A nanobody against an ABM domain protein

A loop phenylanine, set between a glutamate and a glycine, is the landmark of this site on an ABM domain-containing protein from Methylobacteriaceae. The site also takes in a second phenylalanine, part of a helix, and a strand leading into an acidic loop.

The target sequence is: MKHLTVIECPIVFPGENEFGASSIDMLPRLGIAGGLESRHIRVLDERIIAVCIWRSSFCAKLFFDTAWHERAASLWGEAYQIRFEAIENASAA

The starting nanobody is: QLQLVESGGGLVQAGGSMRLSCAASRNIETFLVGWHRQAPGKQRELVAKILKRVTYYADSVKGRFTISRDNTKNTVYLQMNSLKVEDTAVYYCAAYDFQEDEEYWGQGTQVTVSS

Computed backbone of the complex, before any changes:
């Protein structure tokens, strides 16, 4: 069963942030994150919203593991939100 | 598919000011845009970056440099004040598209600060 994740987070720049690919390590990347089928990024004034569709809940939970949540808490504190939802008819967000 | 063209560089006396422009070939409102510089014999380093209203500055330029954007002109600026000889470098504009996961770089513009 396909799985949807929605990440909402503030725009912050990590201290030693590199410009380019490494600056997005928190967000899943197509062709790299296993089982990621699509993603759509909305950049708002002070927040980013990332909507991702995964082949399965297993794939999504492998990406958003304990280490991911520890890094997210270090970067964003309590100011981020992630939702997980099962879907019967997947669509690009 | 995105071109970035830097302009505004040149020769300036220490203590002087200069504004760099990075003109994009299309809308970059949602892109992470940054200025980097590379002095002779040194590694390229981040100077400043902007995404929407959020900015970041390297410690070496805080209080002297300001990054800003004009989305109606698809242009990002770097205002450089109180210039030092150490600011002498080639300055590059770079942009990152979160949706496509693509990175783009300009050709660079030379800034030379004379004592």
């Amino acid at each position: 069963m396909k799985h949807l994740t929605v990440i909402e987070c503030p725009i912050v720049f990590p201290g030693e942030n590199e410009f380019g690919a490494s600056s997005i390590d928190m967000l899943p990347r197509l062709g790299i994150a296993g089982g990621l089928e699509s993603r759509h990024i909305r950049v708002l004034d002070e927040r980013i919203i990332a909507v991702c569709i995964w082949r399965s809940s297993f794939c999504a939970k492998l990406f958003f593991d304990t280490a991911w949540h520890e890094r997210a808490a270090s970067l964003w504190g309590e100011a981020y939100q992630i939702r997980f939802e099962a879907i019967e008819n997947a669509s690009a967000a | 598919q995105l071109q970035l063209v830097e302009s505004g560089g040149g020769l300036v006396q220490a203590g002087g000011s200069m504004r760099l422009s990075c003109a994009a070939s299309r809308n970059i409102e949602t892109f992470l845009v940054g200025w980097h510089r590379q002095a002779p014999g040194k590694q390229r380093e981040l100077v400043a970056k902007i995404l929407k209203r959020v900015t970041y500055y390297a410690d070496s330029v805080k209080g002297r440099f300001t990054i800003s954007r004009d989305n109606t002109k698809n242009t990002v600026y770097l205002q450089m004040n109180s210039l030092k000889v150490e600011d002498t470098a080639v300055y590059y504009c770079a942009a990152y598209d979160f949706q496509e996961d693509e990175e783009y770089w300009g050709q660079g513009t030379q800034v030379t600060v004379s004592s």

Structures and outcomes here are computed, not measured, with each swap's effect inferred from a predicted interface. Numbering runs sequentially along each chain, without an antibody scheme. Each round alters the best nanobody so far, which I call the parent.

We begin with serine in place of Arg53 in CDR2, and predicted engagement of the target wanes. The arginine forms a salt bridge with target Glu46, whereas serine hydrogen-bonds to the backbone of target Asp45. The binder's Lys52 also loses its bridge to Asp45, so weaker charge pairing may be the cost. Arg53 stays.

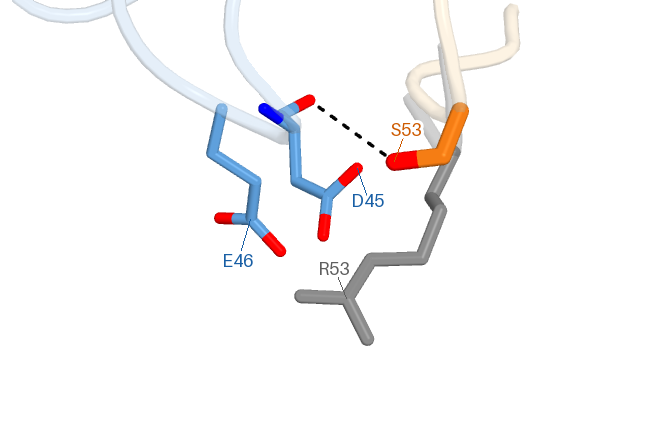
Serine in place of Arg53 near target Asp45 and Glu46, with the old side chain gray, the new one orange and target residues blue. Throughout, dashed lines are the polar contacts of just the one model drawn; the text goes by what most predictions agree on, which may be fewer bonds.

With tryptophan in place of Ala94 in CDR3, modelled binding appears diminished. Alanine rests against target Phe19, our landmark, but the indole finds no lasting contact, and binder Lys52 loses its salt bridge. I suspect the ring is too large to settle here.

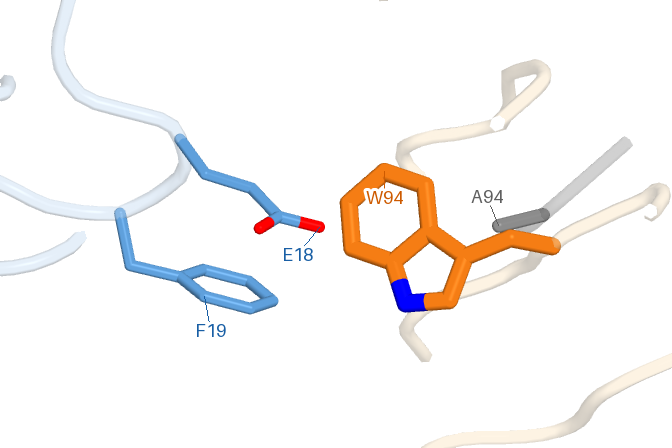
Tryptophan in place of Ala94, with target Glu18 and Phe19.

The variant with tryptophan in place of Val54 in CDR2, modelled with the target, is seemingly a far weaker binder. Both side chains lie against target Ile11 and Phe13, but binder Thr30 now leaves target Val43, and binder Lys52 stops packing against target Leu44 and Asp45. The extra bulk probably levers these neighbours away.

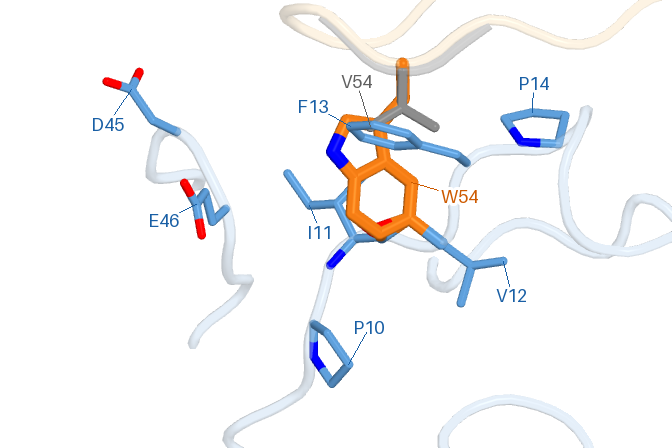
Tryptophan in place of Val54, with the old binder laid onto the new pose, near target Ile11, Phe13, Asp45 and Glu46.

Arginine in place of Glu103 in CDR3 is worth a look, because it improves predicted binding. The contacts do not explain this: glutamate only grazes target Phe19 and Gly20, and arginine only grazes target Ile24. Reversing the charge may suit a site with several acidic residues. This variant becomes the parent.

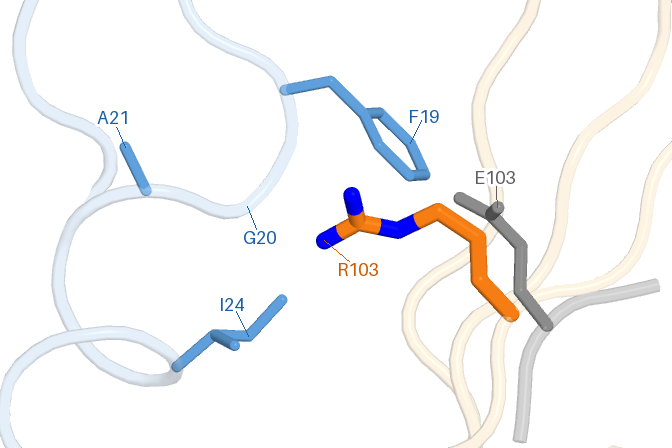
Arginine in place of Glu103, with target Phe19, Gly20, Ala21 and Ile24.

Next come serine in place of Lys49 in CDR2 and isoleucine in place of Ala94, and the variant is predicted to bind more strongly than the parent. Serine keeps the contact with target Phe13, while its hydrogen bond goes to the target backbone at Phe19 instead of Glu18. Isoleucine meets Phe19, which alanine does not hold steadily in this parent. In the binder's framework, His36 gains packing and a hydrogen bond with target Glu18, and Leu46 reaches Phe19. Both swaps go forward, though this round cannot divide the credit.

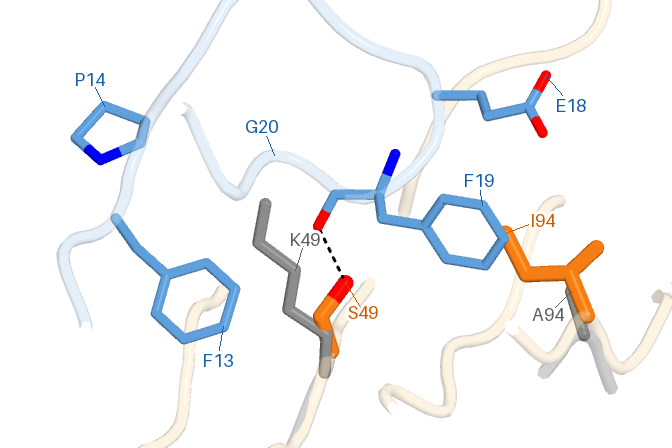
Serine in place of Lys49 and isoleucine in place of Ala94, with target Phe13, Glu18 and Phe19.

With valine in place of Thr55 in CDR2, predicted engagement persists essentially unchanged. Either residue merely brushes target Phe13, so exchanging a hydroxyl for a methyl presumably matters little. The parent keeps threonine.

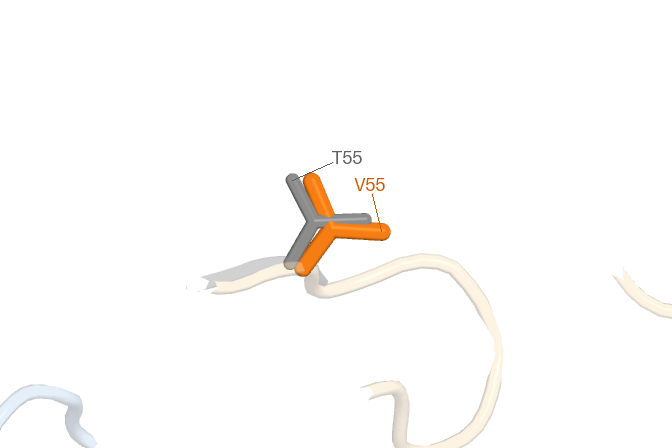
Valine in place of Thr55, with no target residue close enough to draw.

With threonine in place of Leu51 in CDR2, computed binding appears reduced. Leucine spans target Ile11 and Val43, while threonine reaches only Ile11. Some contacts form elsewhere, but the binder's Leu32, Ser49 and Lys52 let go of target Ile24, Phe13 and Leu44, respectively. A shorter, more polar side chain seems a poor cover for this greasy patch.

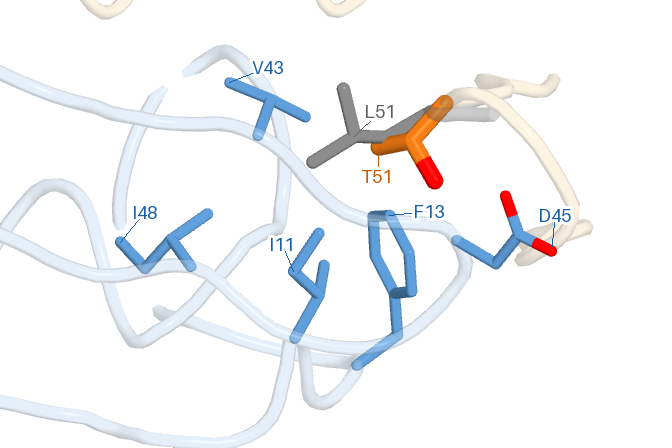
Threonine in place of Leu51, with target Ile11, Phe13, Val43 and Ile48.

Modelled with alanine in place of Leu51 and asparagine in place of Asp101 in CDR3, the nanobody looks a far weaker binder. Alanine touches target Ile11 and Phe13 but misses Val43. Asparagine stays against target Arg29 but, being neutral, loses the salt bridge, and the contact with target Arg39 goes too. Binder His36 and Ser49 also lose their hydrogen bonds to the target loop. Either swap could contribute, and neither is kept.

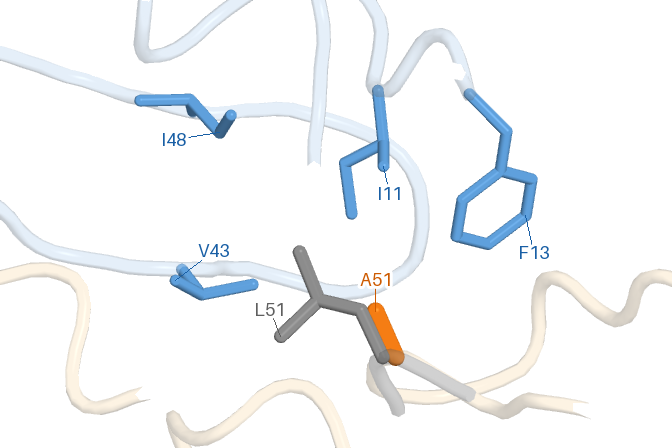
Alanine in place of Leu51, with target Ile11, Phe13, Val43 and Ile48.

Tryptophan in place of Ser49 deserves a look, because it impairs predicted binding. The ring lies against target Phe13 and Gly20 but gives up serine's hydrogen bond to the Phe19 backbone. Binder Leu32 and Leu46 both come off Phe19, which suggests that bulk here keeps the target loop from seating.

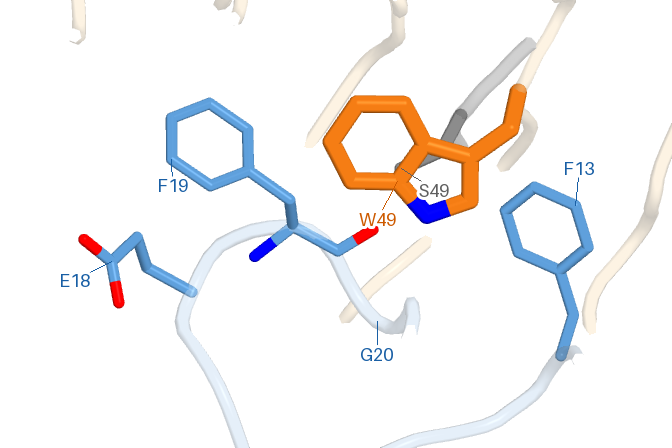
Tryptophan in place of Ser49, with target Phe13, Glu18, Phe19 and Gly20.

With lysine in place of Tyr56 in CDR2, the variant is expected to bind less strongly than the parent. Tyrosine covers target Phe13 and Pro14. Lysine keeps Phe13 and hydrogen-bonds to the target backbone at Pro14, Gly15 and Glu18, while binder His36 loses its hold on Glu18. Apparently, new hydrogen bonds from a flexible side chain do not repay the lost ring packing.

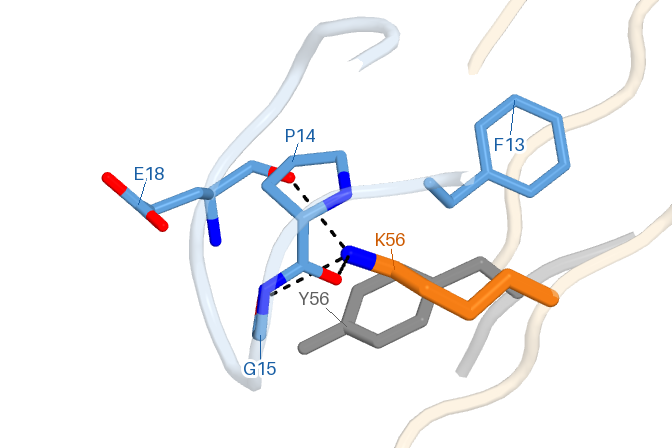
Lysine in place of Tyr56, with target Phe13, Pro14, Gly15 and Glu18.

Arginine in place of Lys52 in CDR2 leaves predicted engagement about the same. Both lie along target Val43, Leu44 and Asp45 and form a salt bridge with the aspartate, and arginine also touches target Ile11. Either long, positive side chain seems to serve, and lysine stays.

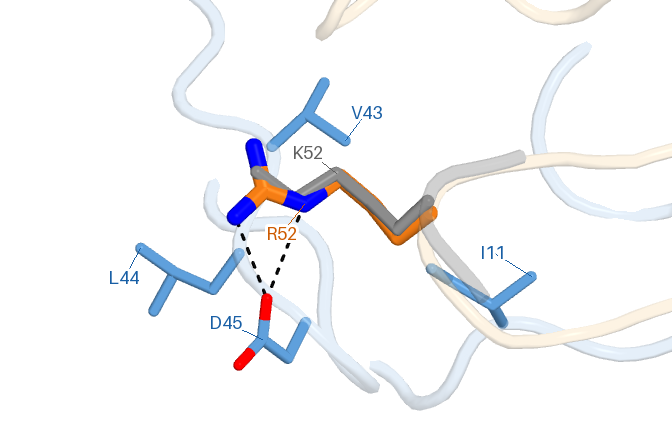
Arginine in place of Lys52, with target Ile11, Val43, Leu44 and Asp45.

With alanine back in place of Ile94, modelled binding appears enhanced. Alanine still meets target Phe19, and binder Arg53 gains packing against target Asp45, although contacts with target Glu18 and Leu27 thin out. The contacts give no clear reason, but the results with tryptophan and isoleucine both suggest that a small residue fits best. This becomes the parent. It differs from the round four design only by Ser49, so we can now credit the serine with a predicted gain.

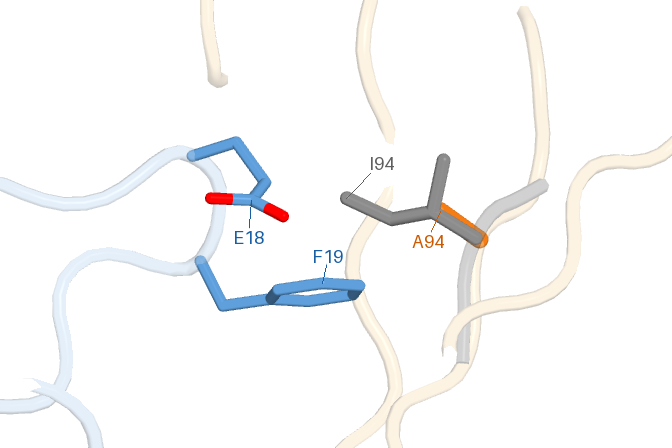
Alanine in place of Ile94, with target Glu18 and Phe19.

The variant with histidine in place of Tyr56 is, as modelled, seemingly a weaker binder. Histidine touches the same target residues, Phe13 and Pro14, so the local contacts explain little, though binder Arg53 loses its packing and salt bridge with target Asp45. Taken with the lysine result, this hints that the larger tyrosine ring holds the loop better.

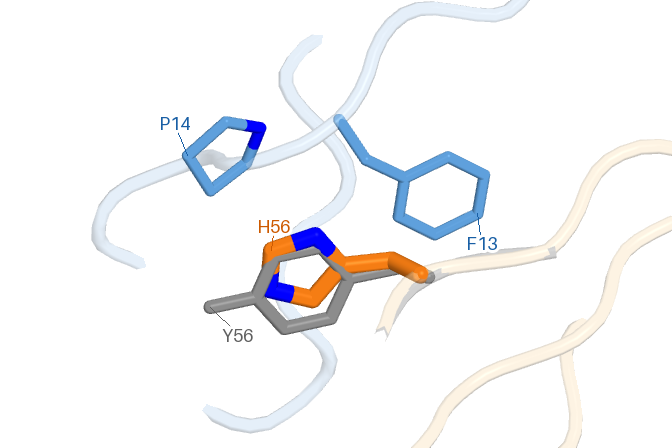
Histidine in place of Tyr56, with target Phe13 and Pro14.

Serine in place of Arg53 is worth a second look, because in this parent it hardly moves predicted binding. Arginine now packs and pairs its charge with target Asp45, which serine only skims. Unlike in the first round, no other contact is lost, so the earlier penalty may have come from disturbing the neighbours. The parent is unchanged.

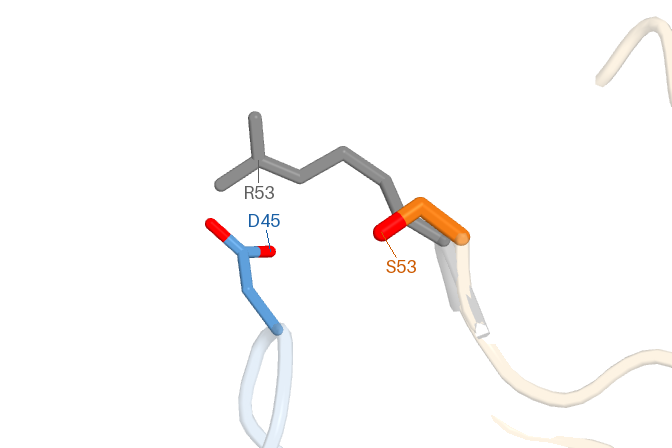
Serine in place of Arg53, with target Asp45.

With arginine in place of Lys52 and tryptophan in place of Arg103, the variant is predicted to bind less strongly than the parent. Arg52 keeps lysine's packing and adds a salt bridge to target Asp45 and a hydrogen bond to the target's Val43 backbone. Arg103, in this parent, forms a salt bridge with target Glu18, which tryptophan trades for contact with target Pro14. Binder Thr30 and Leu32 also lose hydrophobic contacts. Since Arg52 was harmless in an earlier parent, I suspect the tryptophan, but it is not tested alone. Neither swap is kept.

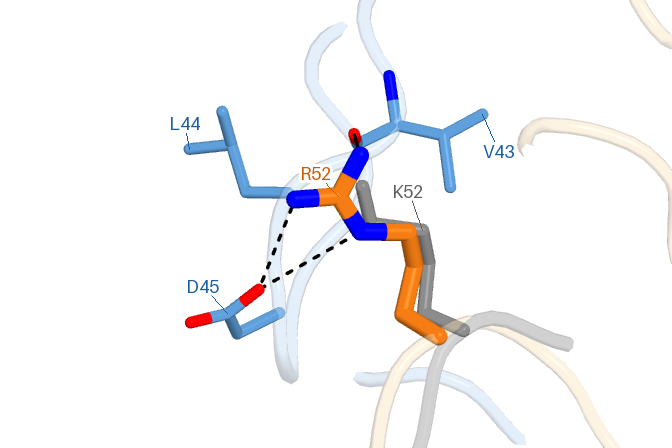
Arginine in place of Lys52, with target Val43, Leu44 and Asp45.

With alanine in place of Lys52, predicted engagement falls sharply. Lysine runs along target Val43, Leu44 and Asp45, whereas alanine reaches only Asp45, and new hydrogen bonds elsewhere do not compensate. The lysine has no salt bridge in this parent, so much of its value probably lies in its long aliphatic stem.

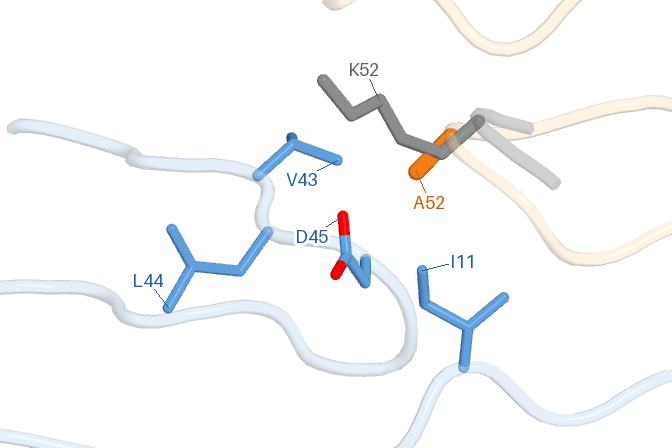
Alanine in place of Lys52, with target Ile11, Val43, Leu44 and Asp45.

The best design is the one from round twelve, with serine in place of Lys49 and arginine in place of Glu103. Its interface is confidently modelled, and it is predicted to bind far better than the starting nanobody.

Its sequence is: QLQLVESGGGLVQAGGSMRLSCAASRNIETFLVGWHRQAPGKQRELVASILKRVTYYADSVKGRFTISRDNTKNTVYLQMNSLKVEDTAVYYCAAYDFQEDERYWGQGTQVTVSS

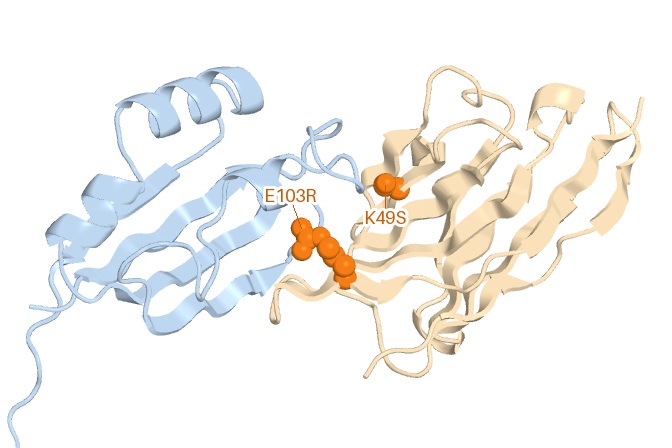
The whole final complex, with the target pale blue, the binder pale orange, and the changed side chains Ser49 and Arg103 as orange spheres.

The predictions favor a binder that leaves room for the target's Phe13 and Phe19 loop and surrounds it with hydrophobic side chains. The binder's Leu32, Leu46, Ala94 and Tyr96 cradle Phe19, its Val54 and Tyr56 cover Phe13, and its His36 and Ser49 hydrogen-bond to the loop backbone. Binder Phe98 and Gln99 hold the strand around target Ile41, and binder Asp101 pairs with target Arg29, though none of these three is varied alone.

On the binder, the preferred side chains are a small hydrogen-bonding one at 49, alanine at 94, leucine at 51 to span target Ile11 and Val43, a long lysine or arginine at 52, tyrosine at 56, and arginine at 103 within reach of target Glu18. Position 55 tolerates valine, while the need for arginine at 53 depends on the parent. The predictions argue against tryptophan at 49, 54 or 94, against shortening 51 or 52, and against trading Tyr56 for lysine or histidine.